The target was a Crp/Fnr family transcriptional regulator from a Hyphomicrobiaceae bacterium, possibly a single domain of it: MNSNTQARFDILTYAAARHLPRITIGAGDKLFLKGETADAMYVVVSGTIEVLMFGRILERVGRGGIVGEMALIDGDARCAAALTECDTEVIAIARDTFLDMVREEPKLALAVLHVMAQRLRAATKAAASARHDCDHMEKS

The starting design was a 63-residue minibinder: SIISELYEKAMEIAEDAIENAEKINADSAIRALEKFQKLEPKHLKLLEKELEEDEEAEEEEEQ

In silico complex, binder last:
């Protein structure tokens, strides 16, 4: 049983019902890179997107997951890269469209916030692992 | 530490919004997202700086 079942919202089903633009990306390509301006988020319809931060894969995102949610509201720079592991299809949700969707269904914002929190936790752990100080005698 | 404080503050914003999910309205939900996104990049930038500083220190020790 999932501890946050009441907070979960089926983002893919909701976005698919709105007939938003779909984008197909070939395997091993990019959806966006770190530093690019954030103007949309994406919901995975099929395939897998790798989210990269601190030189490592933070998460693999499959059907029903989202990417590009960070910095979307502010329209600031991307904090991570999103690359495809395989042929991937996504629904694009522009910033203004996202805000309209939240006004219609505020629980969408909670679902996105939950993902953002989980990813901030993962990024913090990944940075801690990258900073691992090997003080074991074998190293000296 | 500042990094821990930013992280905990961001998580508190998310937890508070989720705990009030049954009564949340669009304005409150957008404000929670905005508050989280103001802290998120600051936290990530500090983490990145620490990684860069550790790498520079290790390179100097190797010389």
């Amino acid at each position: 049983m999932n501890s946050n079942t009441q907070a979960r919202f089926d983002i893919l089903t909701y976005a698919a019902a709105r007939h938003l633009p779909r984008i197909t990306i070939g395997a091993g390509d990019k959806l966006f890179l770190k530093g690019e301006t954030a103007d949309a988020m994406y919901v995975v319809v099929s395939g897998t997107i790798e989210v990269l931060m601190f030189g490592r894969i933070l998460e693999r995102v499959g059907r029903g997951g989202i990417v590009g949610e960070m910095a979307l509201i502010d329209g600031d720079a991307r904090c991570a890269a999103a690359l495809t592991e395989c042929d991937t299809e996504v629904i694009a949700i522009a910033r203004d469209t996202f805000l309209d969707m939240v006004r219609e269904e505020p629980k969408l914002a909670l679902a996105v916030l939950h993902v953002m929190a989980q990813r901030l936790r993962a990024a913090t752990k990944a940075a801690a692992s990258a900073r691992h100080d090997c003080d074991h005698m074998e190293k000296s | 530490s500042i990094i821990s404080e930013l992280y905990e503050k961001a998580m508190e914003i998310a937890e508070d919004a989720i705990e009030n999910a049954e009564k949340i309205n669009a304005d409150s939900a957008i404000r929670a997202l905005e508050k989280f996104q103001k802290l998120e990049p600051k936290h990530l930038k500090l983490l990145e700086k620490e990684l860069e500083e550790d790498e520079e220190a290790e390179e100097e020790e190797e010389q």

The site was mostly helical. Target residues Met70, Ile73, Phe98, Leu113, Met116 and Leu120 formed its hydrophobic middle, with Val102, Arg103 and Leu110 toward one end and Phe54 and Arg131 toward the other. The binder lay across it with two helices joined by a loop.

All structures and effects on binding described here were predicted by computation, not measured. Each mutant was made from and compared with the reference, the best design so far. Changes always name binder residues, and the partners they touch belong to the target.

## Mutant 1

Ala14Leu + Phe36Ala + Asp54Glu altered both helices. Ala14 had touched target Leu113, Phe36 had covered Leu113, Met116, Ala117 and Leu120, and Asp54 had formed a salt bridge with Arg131. Predicted binding was far weaker, and no reliable complex emerged. Removing the aromatic ring from the hydrophobic middle was the likeliest cause.

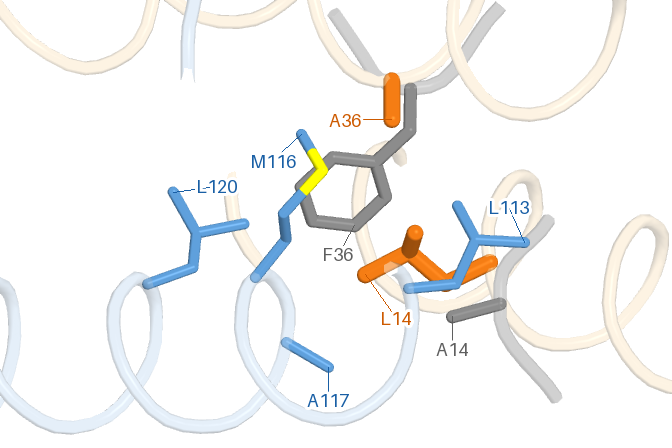
Phe36Ala and Ala14Leu, with old side chains gray, new ones orange, and target Leu113, Met116, Ala117 and Leu120 blue. Dashes in these pictures mark polar contacts in a single prediction; the description keeps to bonds found in a majority of the models.

## Mutant 2

In Ala21Pro + Leu47Thr + Leu51Ile, the alanine had grazed target Leu110, and both leucines had rested on Phe54 and Ala127. Predicted affinity fell sharply, leaving the binder's placement uncertain. Proline may have broken the first helix, and the β-branched replacements may have suited the second less well than leucine.

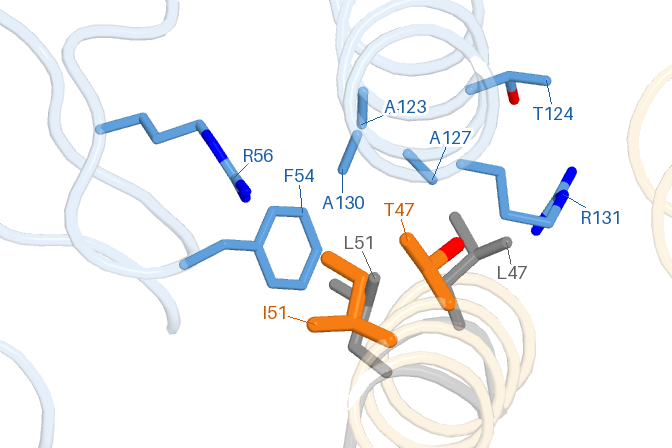
Leu51Ile and Leu47Thr beside target Phe54, Thr124, Ala127 and Arg131.

## Mutant 3

Ala26Pro + Ala29Leu replaced one alanine lying against target Val102 and Arg103 and another just reaching Val102, Pro106 and Ala109. The mutant was predicted to bind more weakly. Pro26 met Arg103 and Pro106, and Leu29 met Pro106, Ala109 and Leu110, but binder Ile24 lost Leu110. Rearrangement near the loop perhaps cost more than the new packing returned.

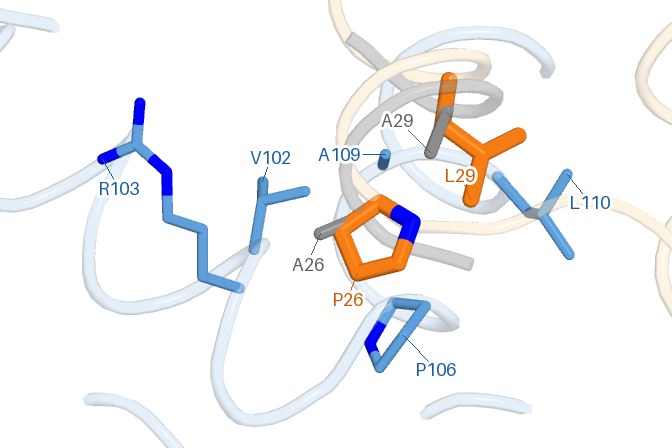
Ala26Pro and Ala29Leu with target Val102, Arg103, Pro106 and Leu110.

## Mutant 4

Ile24Val + Ile30Asp + Leu33Ser changed the partners of target Leu110, of Leu99 and Val102, and of Phe98, Ala109 and Leu113, respectively. Predicted affinity was much lower, with no dependable pose. Aspartate and serine probably could not repay the cost of shedding water against this nonpolar surface.

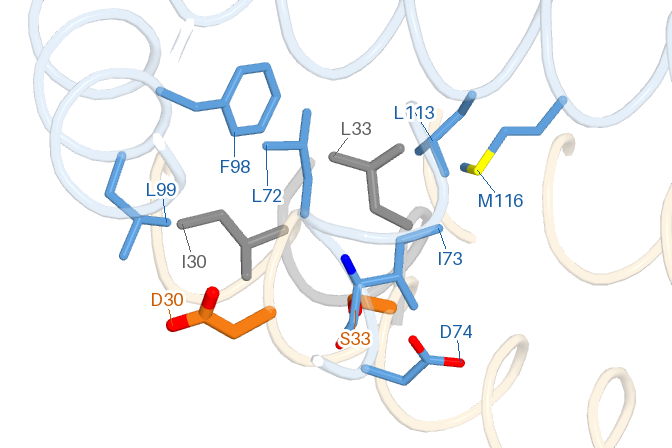
Leu33Ser and Ile30Asp near target Ile73, Phe98, Leu99 and Leu113.

## Mutant 5

Before Asp27Glu + Ala29Leu, Asp27 had no lasting partner and Ala29 only brushed target Val102, Pro106 and Ala109. The pair was predicted to impair binding severely. Glu27 formed a salt bridge with Arg103 and Leu29 reached Pro106, Ala109 and Leu110, while binder Ala14 and Ile24 lost Leu113 and Leu110, respectively. These contacts did not explain so large a loss.

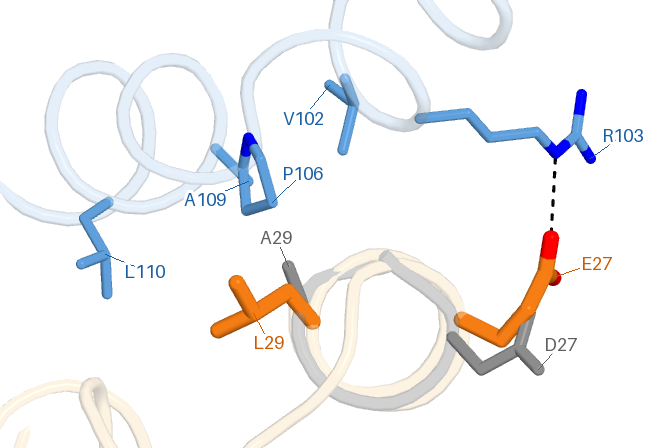
Ala29Leu and Asp27Glu beside target Arg103, Pro106, Ala109 and Leu110.

## Mutant 6

Phe36Asn + Glu50Pro replaced the ring lying over target Leu113, Met116, Ala117 and Leu120, and a glutamate paired with Arg131. Predicted binding was much weaker, and the binder could not be placed reliably. A polar amide in the hydrophobic middle or a proline within the helix could each have been responsible.

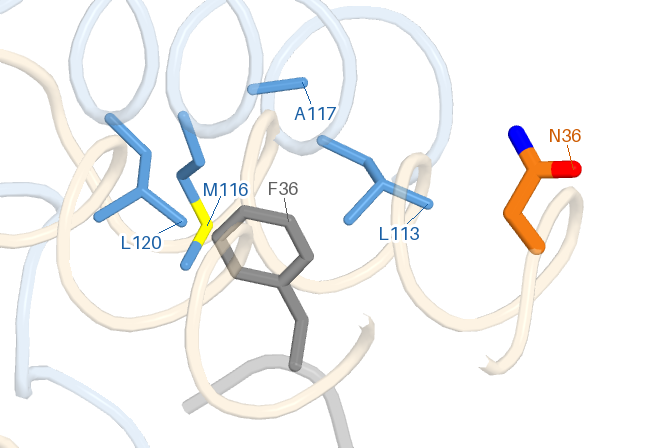
Phe36Asn, overlaid on the reference pose, with target Leu113, Met116 and Leu120.

## Mutant 7

Ile30Leu + Leu33Gln changed Ile30, which had touched target Leu99 and Val102, and Leu33, which had touched Phe98, Ala109 and Leu113. Predicted affinity dropped steeply, without a trustworthy pose. Glutamine was the stronger suspect, since it put a polar group at position 33, as serine had.

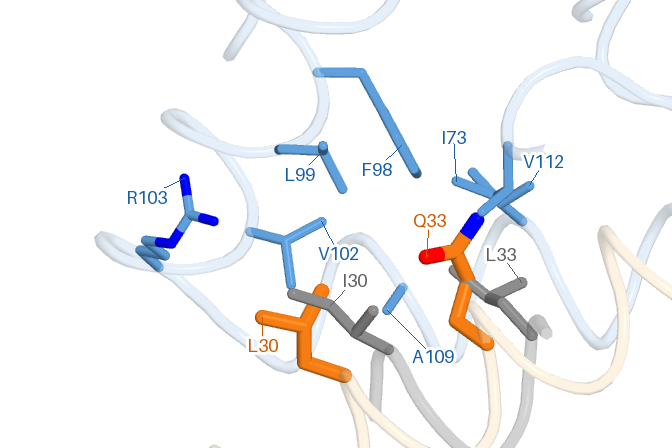
Leu33Gln and Ile30Leu, overlaid on the reference pose, with target Phe98, Leu99 and Val102.

## Mutant 8

In Ala29Leu + Leu51Glu + Asp54Gln, Ala29 had skimmed the target around Pro106, Leu51 had contacted Phe54, Ala127 and Arg131, and Asp54 had paired with that arginine. The mutant was predicted to bind far more weakly, and its contacts were unresolved. A charge beside target Phe54, together with loss of the aspartate's salt bridge, plausibly loosened this end.

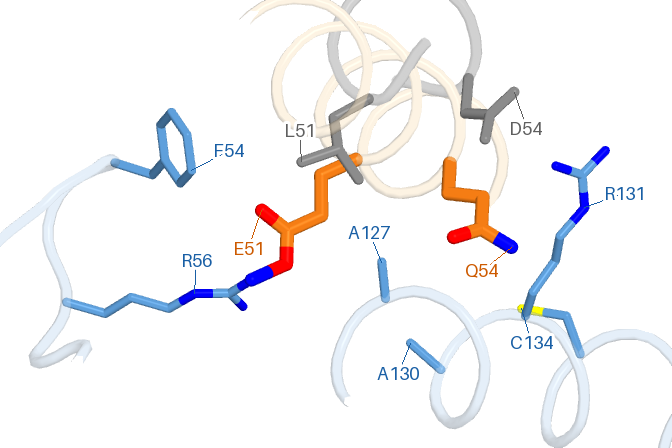
Leu51Glu and Asp54Gln near target Phe54, Ala127 and Arg131.

## Mutant 9

Ile30Gly + Leu47Val + Glu50Gln affected Ile30 on target Leu99 and Val102, Leu47 on Phe54, Thr124 and Ala127, and the salt bridge from Glu50 to Arg131. Predicted affinity was far lower, and no clear binding mode remained. Smaller side chains probably thinned the packing at both ends, and glycine may also have destabilized the helix.

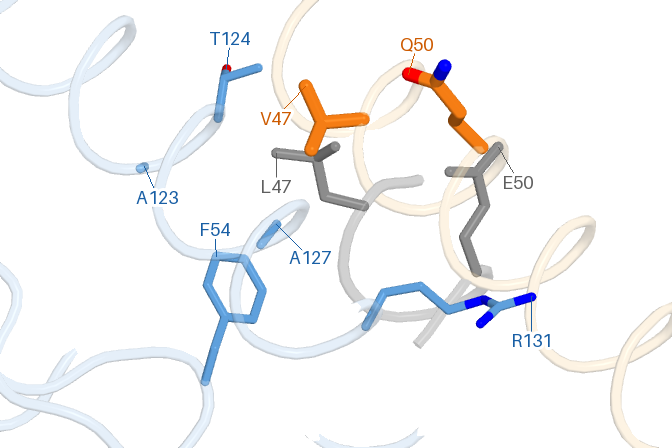
Leu47Val and Glu50Gln with target Phe54, Thr124, Ala127 and Arg131.

## Mutant 10

Ile30Gly + Glu40Leu + Asp54Leu replaced the partners of target Leu99 and Val102, of Met70, and of Arg131, respectively. The changes were predicted to impair binding greatly and gave no reliable pose. Any hydrophobic gain from the leucines presumably failed to offset the missing isoleucine and salt bridge.

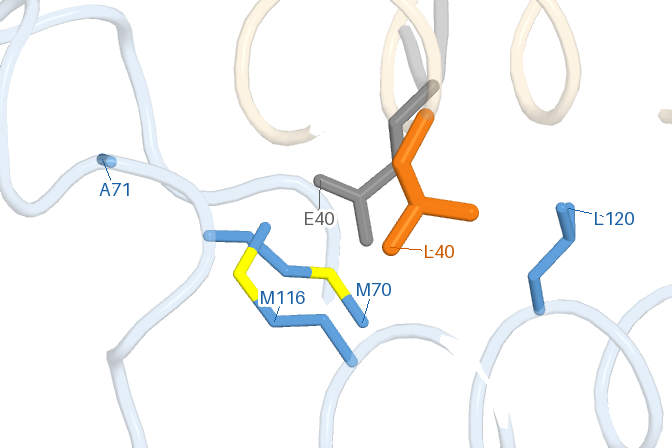
Glu40Leu beside target Met70, Ala71, Met116 and Leu120.

## Mutant 11

Tyr7Asp + Leu33Tyr removed one aromatic ring and added another. Tyr7 had lain against target Leu120, Arg121 and Thr124, hydrogen bonding to the arginine, and Leu33 against Phe98, Ala109 and Leu113. Predicted binding was far weaker, with the pose left in doubt. Aspartate probably could not replace the ring's packing, while tyrosine may have been too bulky or polar for position 33.

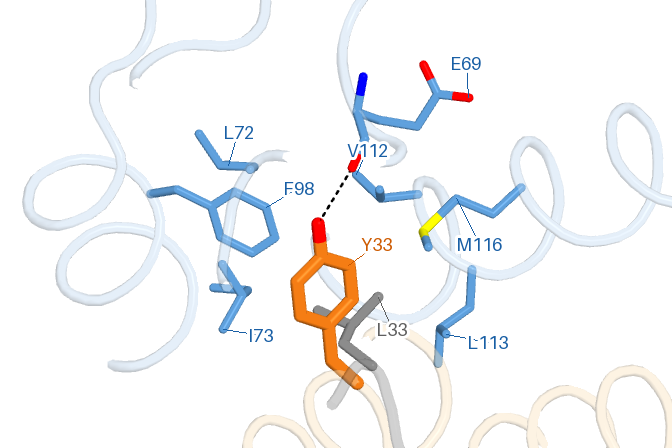
Leu33Tyr among target Ile73, Phe98, Val112 and Leu113.

## Mutant 12

In Met11Leu + Ala21Pro + Ala26Pro, Met11 had touched target Ala117 and Arg121, Ala21 had grazed Leu110, and Ala26 had met Val102 and Arg103. Predicted affinity fell heavily, and no convincing complex formed. Proline lacks the backbone hydrogen bond donor a helix uses, so one on each side of the loop may have distorted the fold.

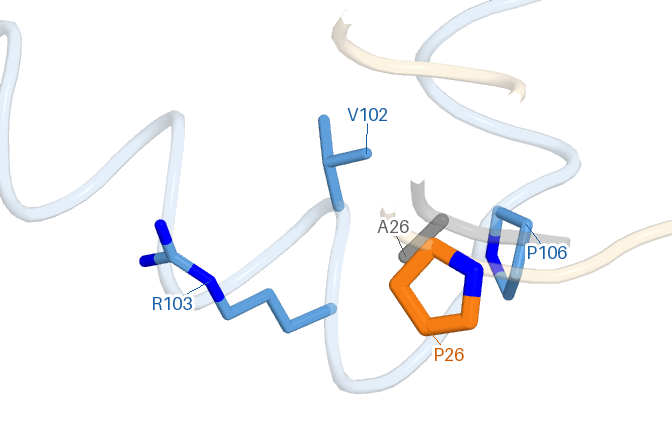
Ala26Pro near target Val102, Arg103 and Pro106.

## Mutant 13

Gln37Ala + Glu40Gly + Glu59Ile lay along the second helix. Gln37 had hydrogen bonded to the backbone of target Glu69 and Ile73 and touched Ala71, Ile73 and Met116. Glu40 had rested on Met70, and Glu59 had no steady partner. Predicted binding was stronger, and this mutant became the reference.

Ala37 sat against Ile73 and Asp74, Gly40 only brushed Met70 and Leu120, and Ile59 remained unengaged. Binder Leu33 gained Ile73 and Val112, binder Glu34 exchanged Ile73 for a salt bridge with Arg95, and Leu44 lost Cys79. Smaller side chains may have let the helix settle closer, outweighing the lost hydrogen bonds, although no change was tested alone.

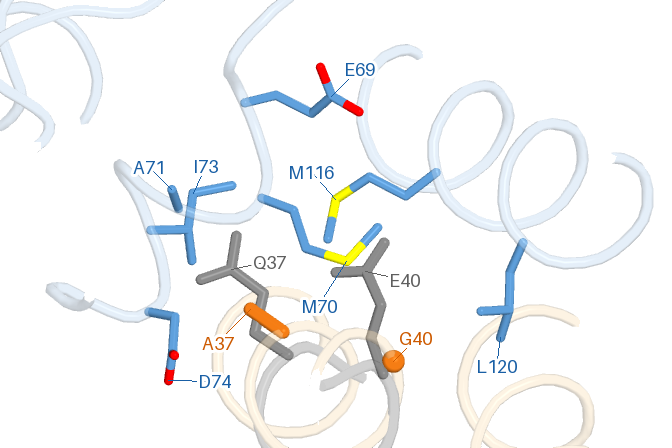
Gln37Ala and Glu40Gly with target Glu69, Met70, Ile73 and Asp74.

## Mutant 14

Ala17Gln + Ala26Glu + Leu47Phe enlarged three side chains. Ala17 had lightly touched target Leu110 and Leu113, Ala26 had met Arg103, and Leu47 had fitted against Phe54, Thr124 and Ala127. The mutant was predicted to bind much more weakly and had no settled pose. Crowding was a possible cause, particularly from the rigid ring at position 47.

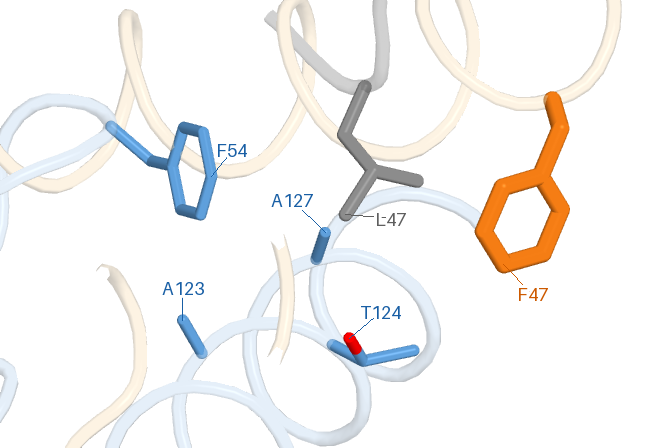
Leu47Phe, overlaid on the reference pose, with target Phe54, Thr124 and Ala127.

## Mutant 15

Ala26Asp + Leu47Val again changed the alanine beside target Arg103 and the leucine on Phe54, Thr124 and Ala127. Predicted affinity was much lower, and no contacts could be assigned with confidence. Valine's shorter reach and poorer helix propensity may have mattered, as may a charge at a closely packed position.

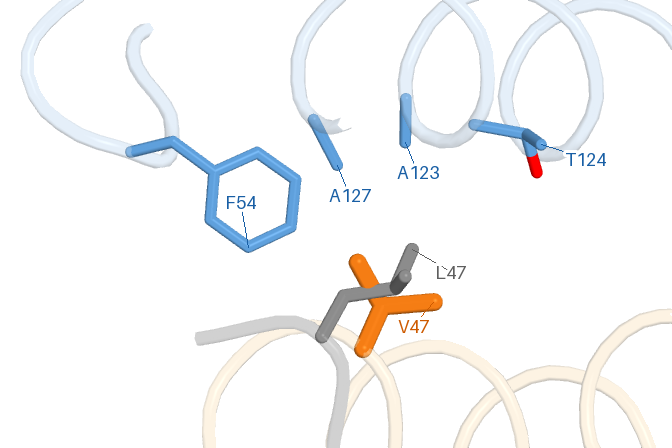
Leu47Val beside target Phe54, Ala123, Thr124 and Ala127.

## Mutant 16

In Ala10Gln + Ala37Leu + Glu61Arg, Ala10 had just reached target Leu120, Ala37 had touched Ile73 and Asp74, and Glu61 had no regular partner. Predicted affinity fell sharply. Gln10 met Leu120, Leu37 met Met70, Ile73 and Met116, and Arg61 stayed free. However, binder His43 lost its hydrogen bond to Thr124, Leu44 its contact with Leu120, and Lys45 its salt bridge with Asp76. Bulk at position 37 may have levered the helix away.

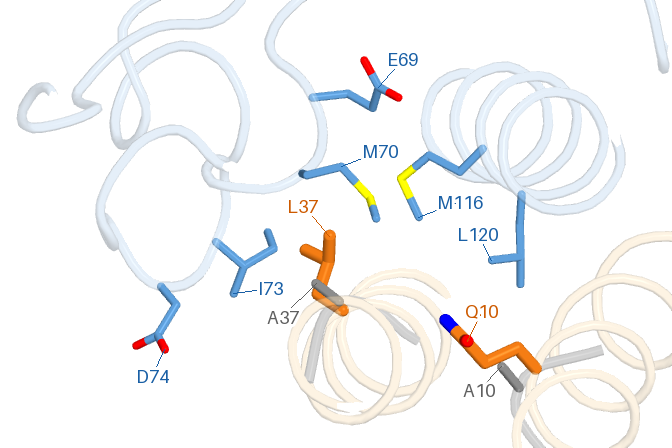
Ala37Leu and Ala10Gln with target Met70, Ile73, Met116 and Leu120.

## Mutant 17

Ala21Trp + Lys38Tyr placed aromatic rings where the binder had only grazed target Leu110 and Asp74. Predicted binding was essentially unchanged, and the reference was kept. Trp21 lay against Lys107 and Leu110, while Tyr38 still scarcely reached Asp74. These positions were perhaps too peripheral for added bulk to matter.

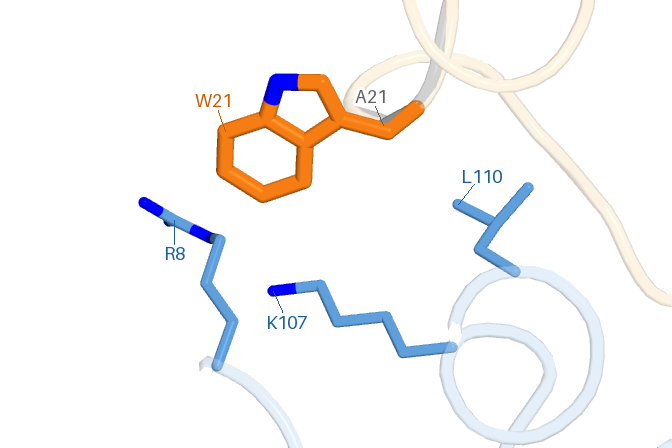
Ala21Trp near target Arg8, Lys107 and Leu110.

## Mutant 18

Ile24Val + Lys38Arg + Gly40Pro changed the loop residue on target Leu110, the lysine skimming Asp74, and the glycine close to Met70 and Leu120. The combination was predicted to impair binding severely, with no dependable placement. The other changes being conservative, a proline directly before binder Pro41 seemed the likeliest cause, through distortion of the helix.

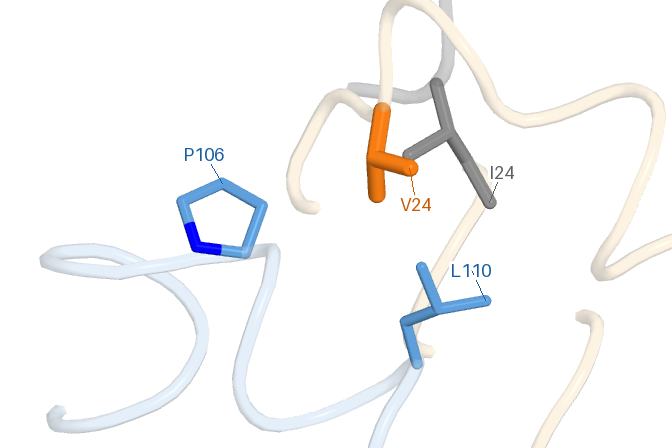
Ile24Val beside target Pro106 and Leu110.

## Mutant 19

Ala14Tyr + Ala29Leu enlarged one alanine touching target Leu113 and another brushing Val102, Pro106 and Ala109. Predicted affinity rose, and the mutant became the reference.

Tyr14 spread over Leu113, His114 and Ala117 and hydrogen bonded to His114, while Leu29 covered Pro106, Ala109 and Leu110. Binder Met11 gained Leu120 and Arg121, and Ala21 gained Leu110 as Ile24 lost it. Because Leu29 had appeared earlier only in mutants with weaker predicted binding, the tyrosine's ring and hydroxyl offered a plausible explanation, but neither change was isolated.

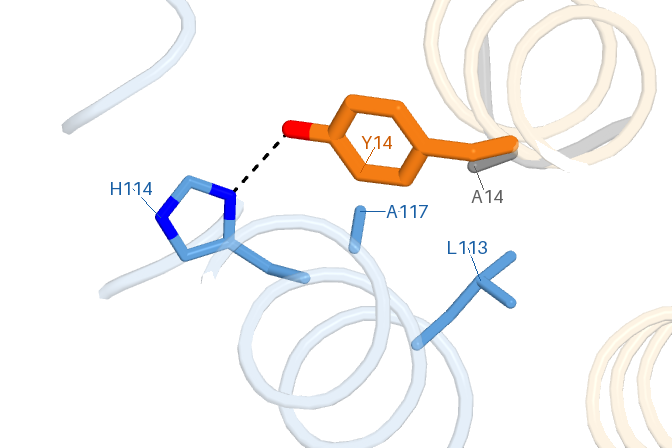
Ala14Tyr with target Leu113, His114 and Ala117.

## The final design and the target's preferences

The best design was mutant 19, carrying Ala14Tyr + Ala29Leu + Gln37Ala + Glu40Gly + Glu59Ile relative to the start: SIISELYEKAMEIYEDAIENAEKINADSLIRALEKFAKLGPKHLKLLEKELEEDEEAEIEEEQ

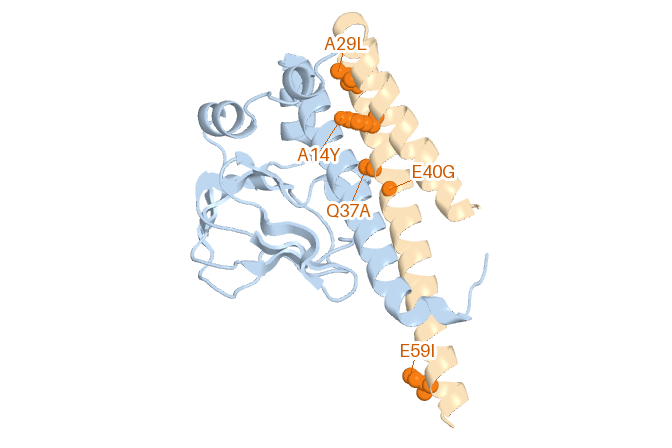
The final complex, with the target pale blue, the binder pale orange and side chains that differ from the start as orange spheres.

The predictions favored a continuous hydrophobic face. At its center, binder Leu33 and Phe36 covered the target around Leu113 and Met116, supported by Tyr7, Met11 and the hydrogen-bonding Tyr14. Aliphatic Leu29 and Ile30 occupied one end, and Leu44, Leu47 and Leu51 the other. Small residues were favored at positions 37 and 40, opposite target Met70 and Ile73. Around this face, binder Glu34, Lys45, Glu48 and Glu50 paired with target Arg95, Asp76, Lys34 and Arg131, respectively.

The predictions disfavored shrinking the main hydrophobic residues or making them polar, replacing Leu47, adding bulk at position 37, and introducing new helical prolines. Since every mutant combined changes, each preference remained an inference, and added contacts alone did not ensure higher predicted affinity.